Student: The target is an RNA-directed DNA polymerase from Papilionoidea, possibly just one domain: MAETPADFPVDVDLIASATKRDRTLSRVSHYVLSGWPDRVTDSELRPYWLHRSELSFHEECILFGCRVVVPPSLREPCLGALHKTHAGVVQTNALARSYVWWPQLNHDI

The starting antibody Fv, numbered sequentially along each chain, is: VH: QVQLQQPGAELVQPGTSVRLSCKASGYTITKLIIHWVKQRPGQGLEWIGEILPRYGITNYNEKFKTKATLTVDKSSSTAYMQLSSLTSEDSAVYYCTREFEIGFGQEYWGQGTLVTVSA VL: DIQMTQSPASLSASVGETVTITCRASGNDGYGDAWYQQKQGKSPQLLVYNVDFLADGVPSRFSGSESGTQYSLKINSLQPEDFGSYYCQHLGQDVLTFGSGTKLELK

Where do they meet?

Tutor: On a largely helical surface. The target presents acidic D11 and D13 beside L14, a basic stretch of K20, R21, R23 and R27, then H30, Y31, L33 and F57, with acidic E59 and E60 in a loop. Every structure and binding outcome here comes from prediction, not measurement.

Student: The first round is VH R54K/Y55F. R54 lies against target D13 in a salt bridge, and Y55 rests on D11 and hydrogen-bonds to it. What happens?

Tutor: The pair is predicted to improve binding and becomes the incumbent, the design to beat. K54 forms salt bridges with both D11 and D13, while F55 covers D11 and L14. Fuller charge pairing and nonpolar contact may outweigh the bonds VH H35 and E99 lose to target R21, though neither change can be credited alone.

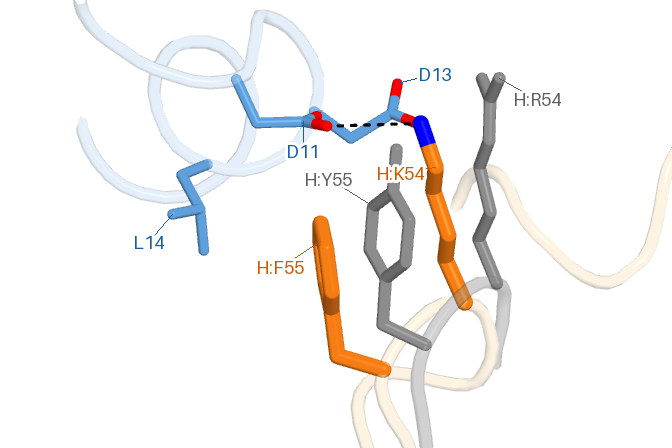
VH R54K/Y55F beside target D11, D13 and L14, with old side chains gray, new ones orange and target residues blue. Each close-up shows one of several predicted models, with close polar atoms joined by dashes; the description keeps to bonds found in a majority of the models.

Student: In VL CDR-L2, F53 sits against target R27, H30 and Y31. What about F53L?

Tutor: It is predicted to bind worse, so F53 stays. Leucine reaches only H30, and VL Y49 loses its hydrogen bond to that histidine. The flat ring probably spans this patch better than a smaller, branched group.

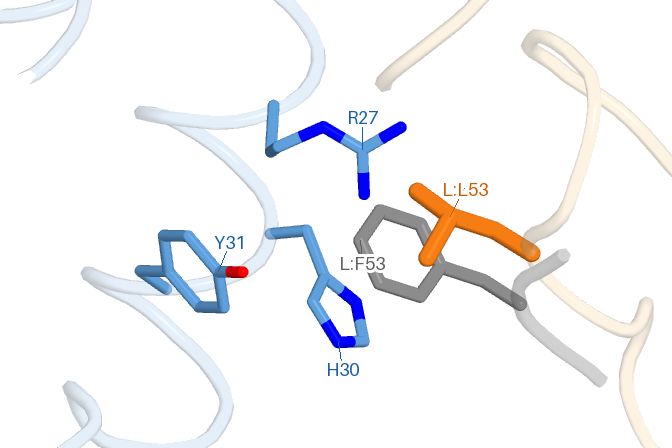
VL F53L with target R27, H30 and Y31.

Student: VH E99, in CDR-H3, touches target K20 and forms a salt bridge with it. How does E99D fare?

Tutor: It is predicted to be harmless, without displacing the incumbent. The shorter aspartate still touches K20 but loses the bridge, which suggests that this pairing is dispensable.

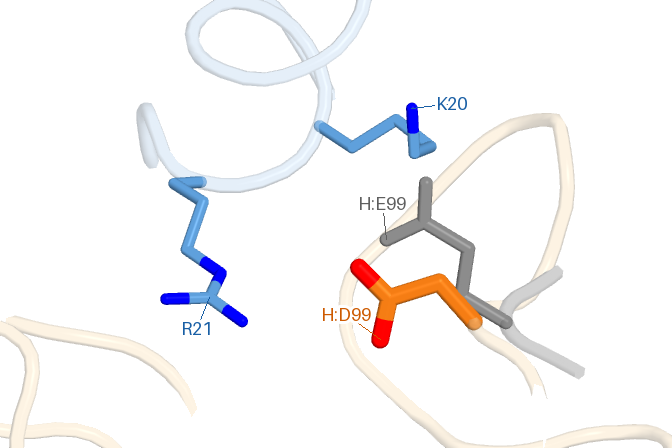
VH E99D with target K20 and R21.

Student: Next is VH F100Y with VL F53L. F100 only grazes target K20, while F53 covers R27, H30 and Y31.

Tutor: Together they are predicted to impair binding and are dropped. Y100 remains at the fringe of K20, and L53 again holds only H30. Since F53L scores a predicted loss by itself, it is the likelier cause.

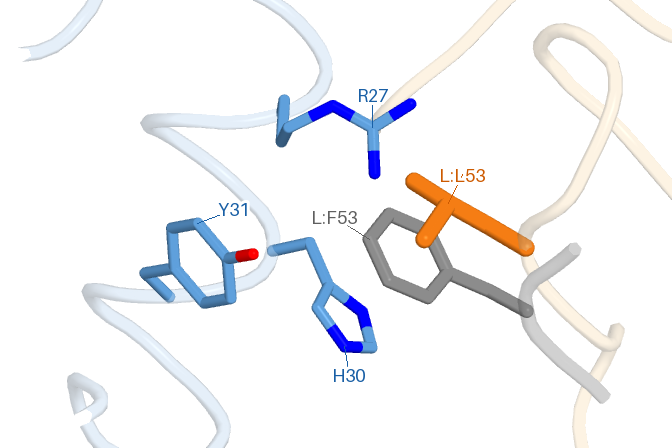
VL F53L, from the paired changes, with target R27, H30 and Y31.

Student: And VH F104I? In the incumbent, F104 hardly meets target K20.

Tutor: Predicted binding is about the same, so F104 remains. Isoleucine just brushes K20 and R21. VH E99 regains its bridge to R21 and VH I102 reaches S29, with no net benefit. The ring at 104 seems to contribute little.

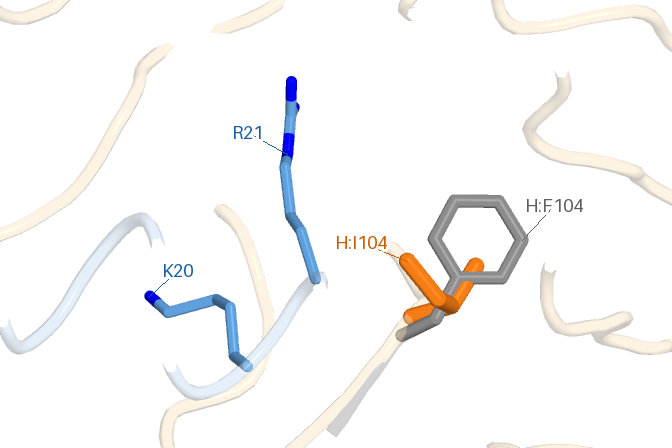
VH F104I with target K20 and R21.

Student: What about VH E99D/E101D with VL F53N? E99 pairs with target K20, E101 sits near the like-charged E60, and F53 lies on R27, H30 and Y31.

Tutor: This combination is predicted to bind far worse and is discarded. The binder has no reliable placement, so there are no new contacts to read. E99D alone is tolerated, which points to E101D, F53N or the combination. Replacing the ring with a small polar group is a plausible cause, but unproven.

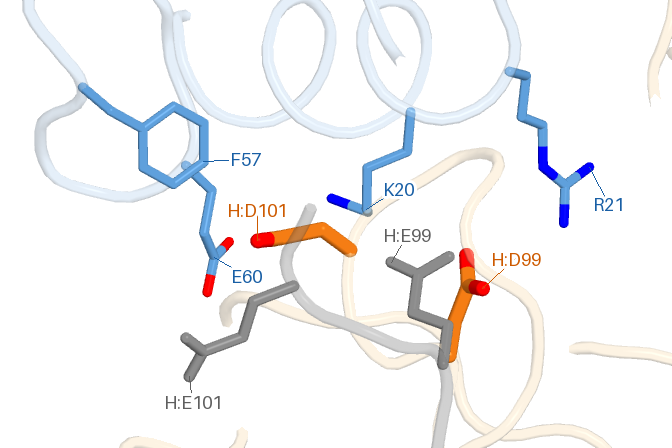
VH E99D/E101D, with the variant overlaid on the earlier design's pose, near target K20, R21, F57 and E60.

Student: In CDR-H2, VH F55 rests on target D11 and L14. What does F55H do?

Tutor: It is predicted to be neutral, and F55 is retained. Histidine hydrogen-bonds to D11 and D13 but gives up L14, and VH K54 no longer nestles against D13. Polar gains appear to balance the lost packing.

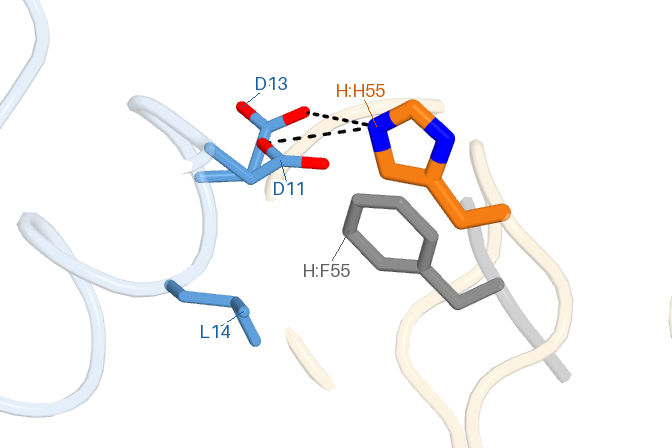
VH F55H with target D11, D13 and L14.

Student: VH I33, in CDR-H1, makes only glancing contact with target S17 and R21. What comes of I33Y?

Tutor: That change is predicted to be helpful and joins the incumbent. Tyrosine lies against R21, and aromatic rings suit arginine's flat, charged end. VH H35 also recovers its hydrogen bond to R21, VH L32 meets K20, and VH F55 reaches D13. The larger residue probably fills space that isoleucine leaves open.

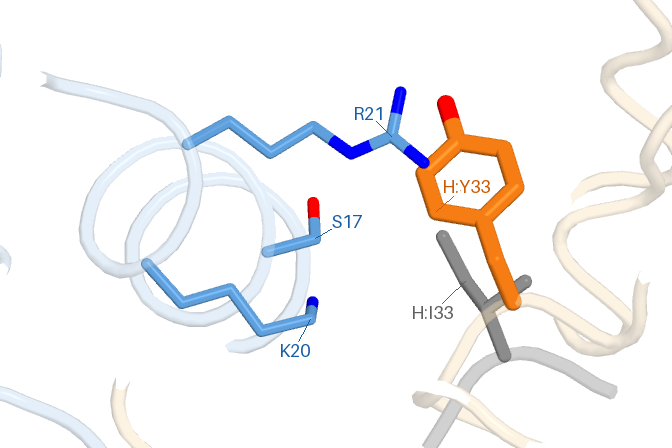
VH I33Y with target S17, K20 and R21.

Student: Now VL F53Y, where the phenylalanine still contacts target R27, H30 and Y31.

Tutor: The added hydroxyl is predicted to be harmful, so the incumbent stands. Tyrosine keeps only H30, and VL N50 loses a backbone hydrogen bond with R27. Being aromatic is apparently not enough: both leucine and tyrosine seem to miss phenylalanine's fit across the patch.

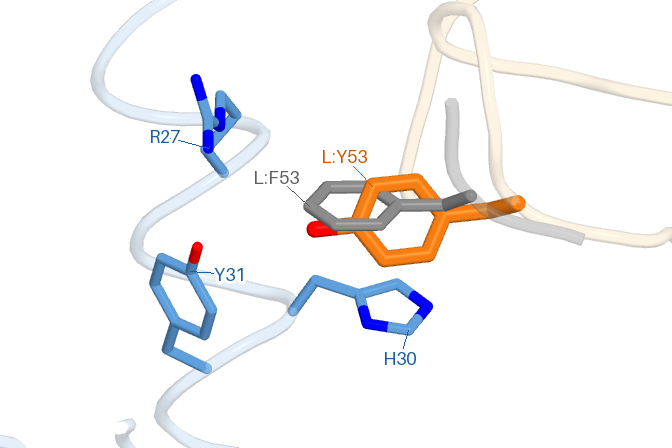
VL F53Y with target R27, H30 and Y31.

Student: Then comes VH K54Y/F55R/I102V. K54 bridges to target D11 and D13, F55 covers those and L14, and I102 leans on L33 and F57.

Tutor: The set is predicted to impair binding and is not kept. Y54 touches D13 without any charge pairing, and R55 bridges to D11 but leaves D13 and L14. V102 keeps isoleucine's partners, so I suspect the CDR-H2 changes, though none is isolated.

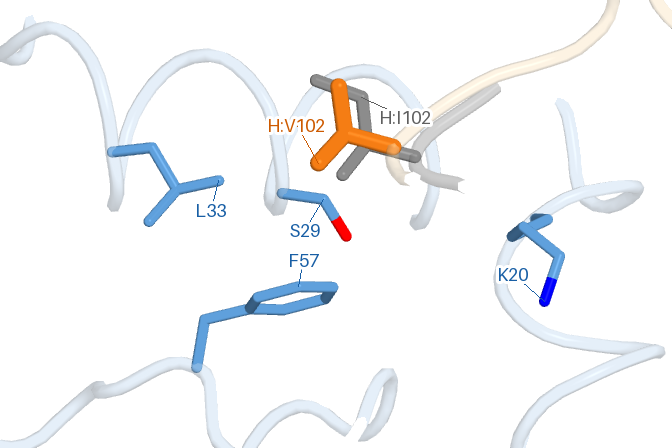
VH I102V with target K20, S29, L33 and F57.

Student: VL V51 only skims target R23. Does V51T matter?

Tutor: Little difference in binding is predicted, and valine stays. Threonine has no lasting contact with the target, so its hydroxyl apparently finds nothing useful there.

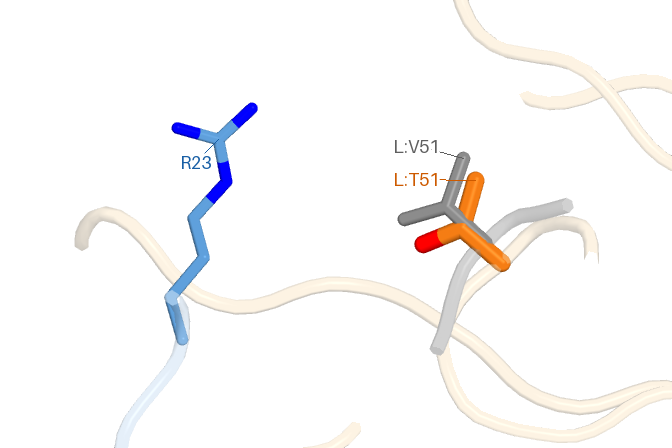
VL V51T with target R23.

Student: VL Y49 is a framework residue that hydrogen-bonds to target H30. How about Y49W?

Tutor: With tryptophan, the design is predicted to bind better, making it the incumbent. W49 presses against H30 in place of the hydrogen bond, while VL N50 gains contact with R27 and a hydrogen bond to the R23 backbone. The broader ring may seat this region more snugly, even though the salt bridges from VH K31 to E60 and VH E99 to K20 disappear.

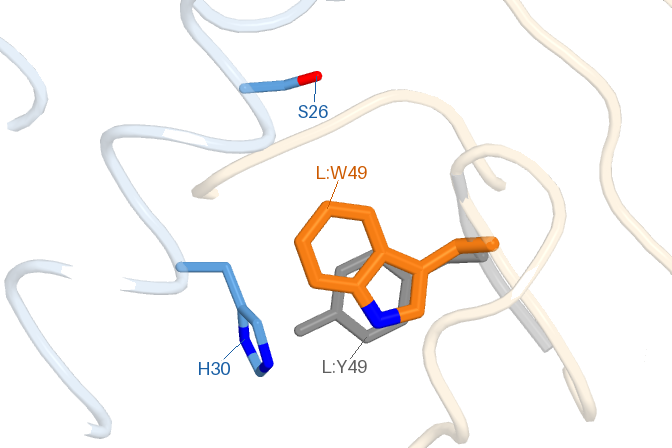
VL Y49W with target S26 and H30.

Student: Next is VH L32D/F104D with VL G32L. VH L32 touches target K20, F104 now shares a backbone hydrogen bond with K20, and VL G32 has no consistent contact.

Tutor: These changes are predicted to improve binding, and all enter the incumbent. VH D32 forms a salt bridge with K20, VL L32 lies against R21, and D104 merely grazes E60. CDR-H3 also adjusts: F100 gains a backbone hydrogen bond with K20, and I102 gains K20 while losing L33. Pairing the lysine's charge and enclosing the arginine are both plausible reasons, but their shares cannot be separated.

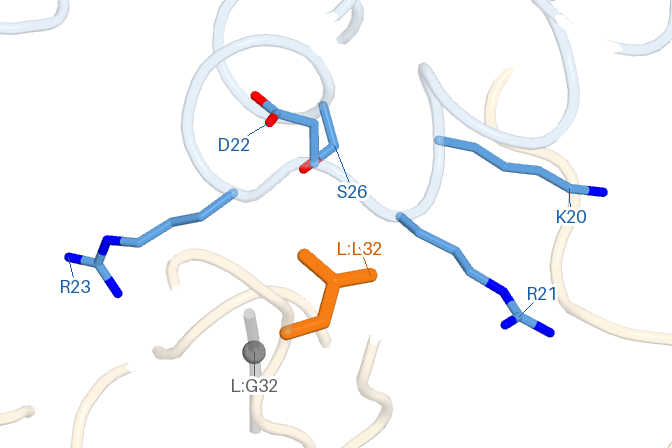
VL G32L with target K20, R21, D22, R23 and S26.

Student: VH I57, in CDR-H2, is barely within reach of target L14. What about I57L?

Tutor: The swap is predicted to be harmless but brings no gain, so I57 remains. Leucine makes no steady contact, as might be expected at the edge of the site.

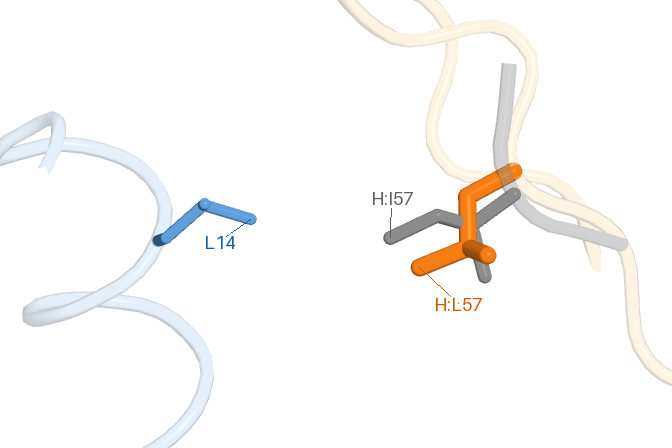
VH I57L with target L14.

Student: And VH F100Y with VL G92Q? F100 has a backbone hydrogen bond with target K20, and G92 has one with R21.

Tutor: Predicted binding is essentially unchanged, and the incumbent holds. Y100 preserves its bond, whereas Q92 loses hold of the target. VL Y31 and Q93 also release R21, but VH E99 bridges to K20 and VL L32 meets R23. The contacts seem to be redistributed without net gain.

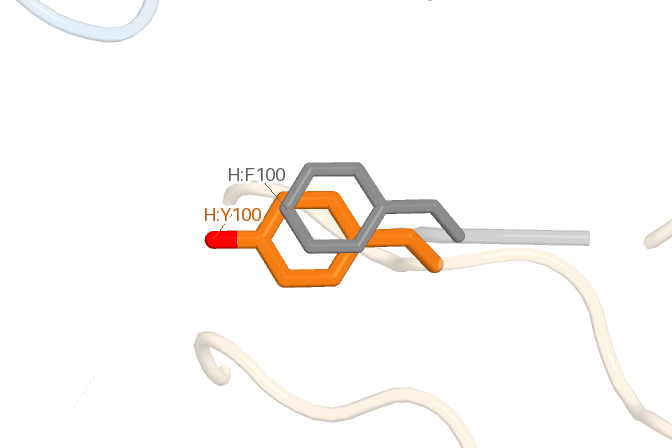
VH F100Y, with no target residue near enough to be drawn.

Student: Which design comes out best overall?

Tutor: The one carrying VH L32D/I33Y/R54K/Y55F/F104D and VL G32L/Y49W. It has a confidently modelled interface and is predicted to bind far better than the start.

Its sequence is: VH: QVQLQQPGAELVQPGTSVRLSCKASGYTITKDYIHWVKQRPGQGLEWIGEILPKFGITNYNEKFKTKATLTVDKSSSTAYMQLSSLTSEDSAVYYCTREFEIGDGQEYWGQGTLVTVSA VL: DIQMTQSPASLSASVGETVTITCRASGNDGYLDAWYQQKQGKSPQLLVWNVDFLADGVPSRFSGSESGTQYSLKINSLQPEDFGSYYCQHLGQDVLTFGSGTKLELK

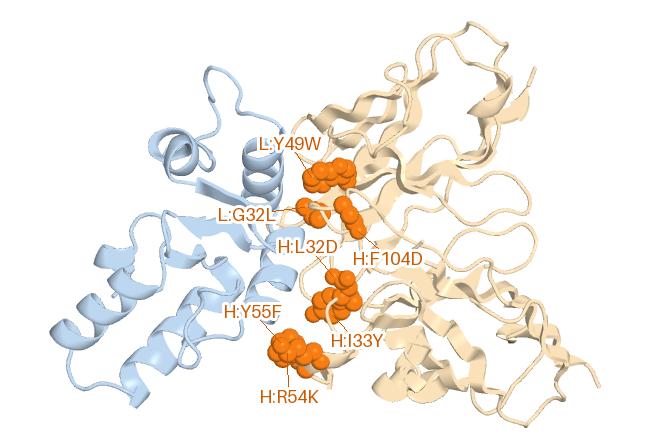
The whole final complex, with the target pale blue, the binder pale orange and side chains that differ from the start as orange spheres.

Student: So what does this target want from a binder?

Tutor: The predictions favor surrounding target R21 with aromatic and aliphatic groups, namely VH Y33 and VL Y31, L32 and L91, while VH E50 and E99 pair with its charge. Acids also face the other basic residues: VH D32 at K20, VL E66 at R23 and VL D52 at R27. At target D11, D13 and L14, they favor lysine at VH 54 beside phenylalanine or histidine at VH 55. Around target H30, they favor tryptophan at VL 49 and phenylalanine at VL 53, with nonpolar VH I102 nearby against F57.

Avoid replacing VL F53, since even leucine and tyrosine are predicted to be harmful, and be wary of disturbing VH K54 and F55 together. Conservative changes at marginal positions such as VH 57 and VL 51 offer little, and an extra hydrogen bond that costs packing is not necessarily a predicted gain.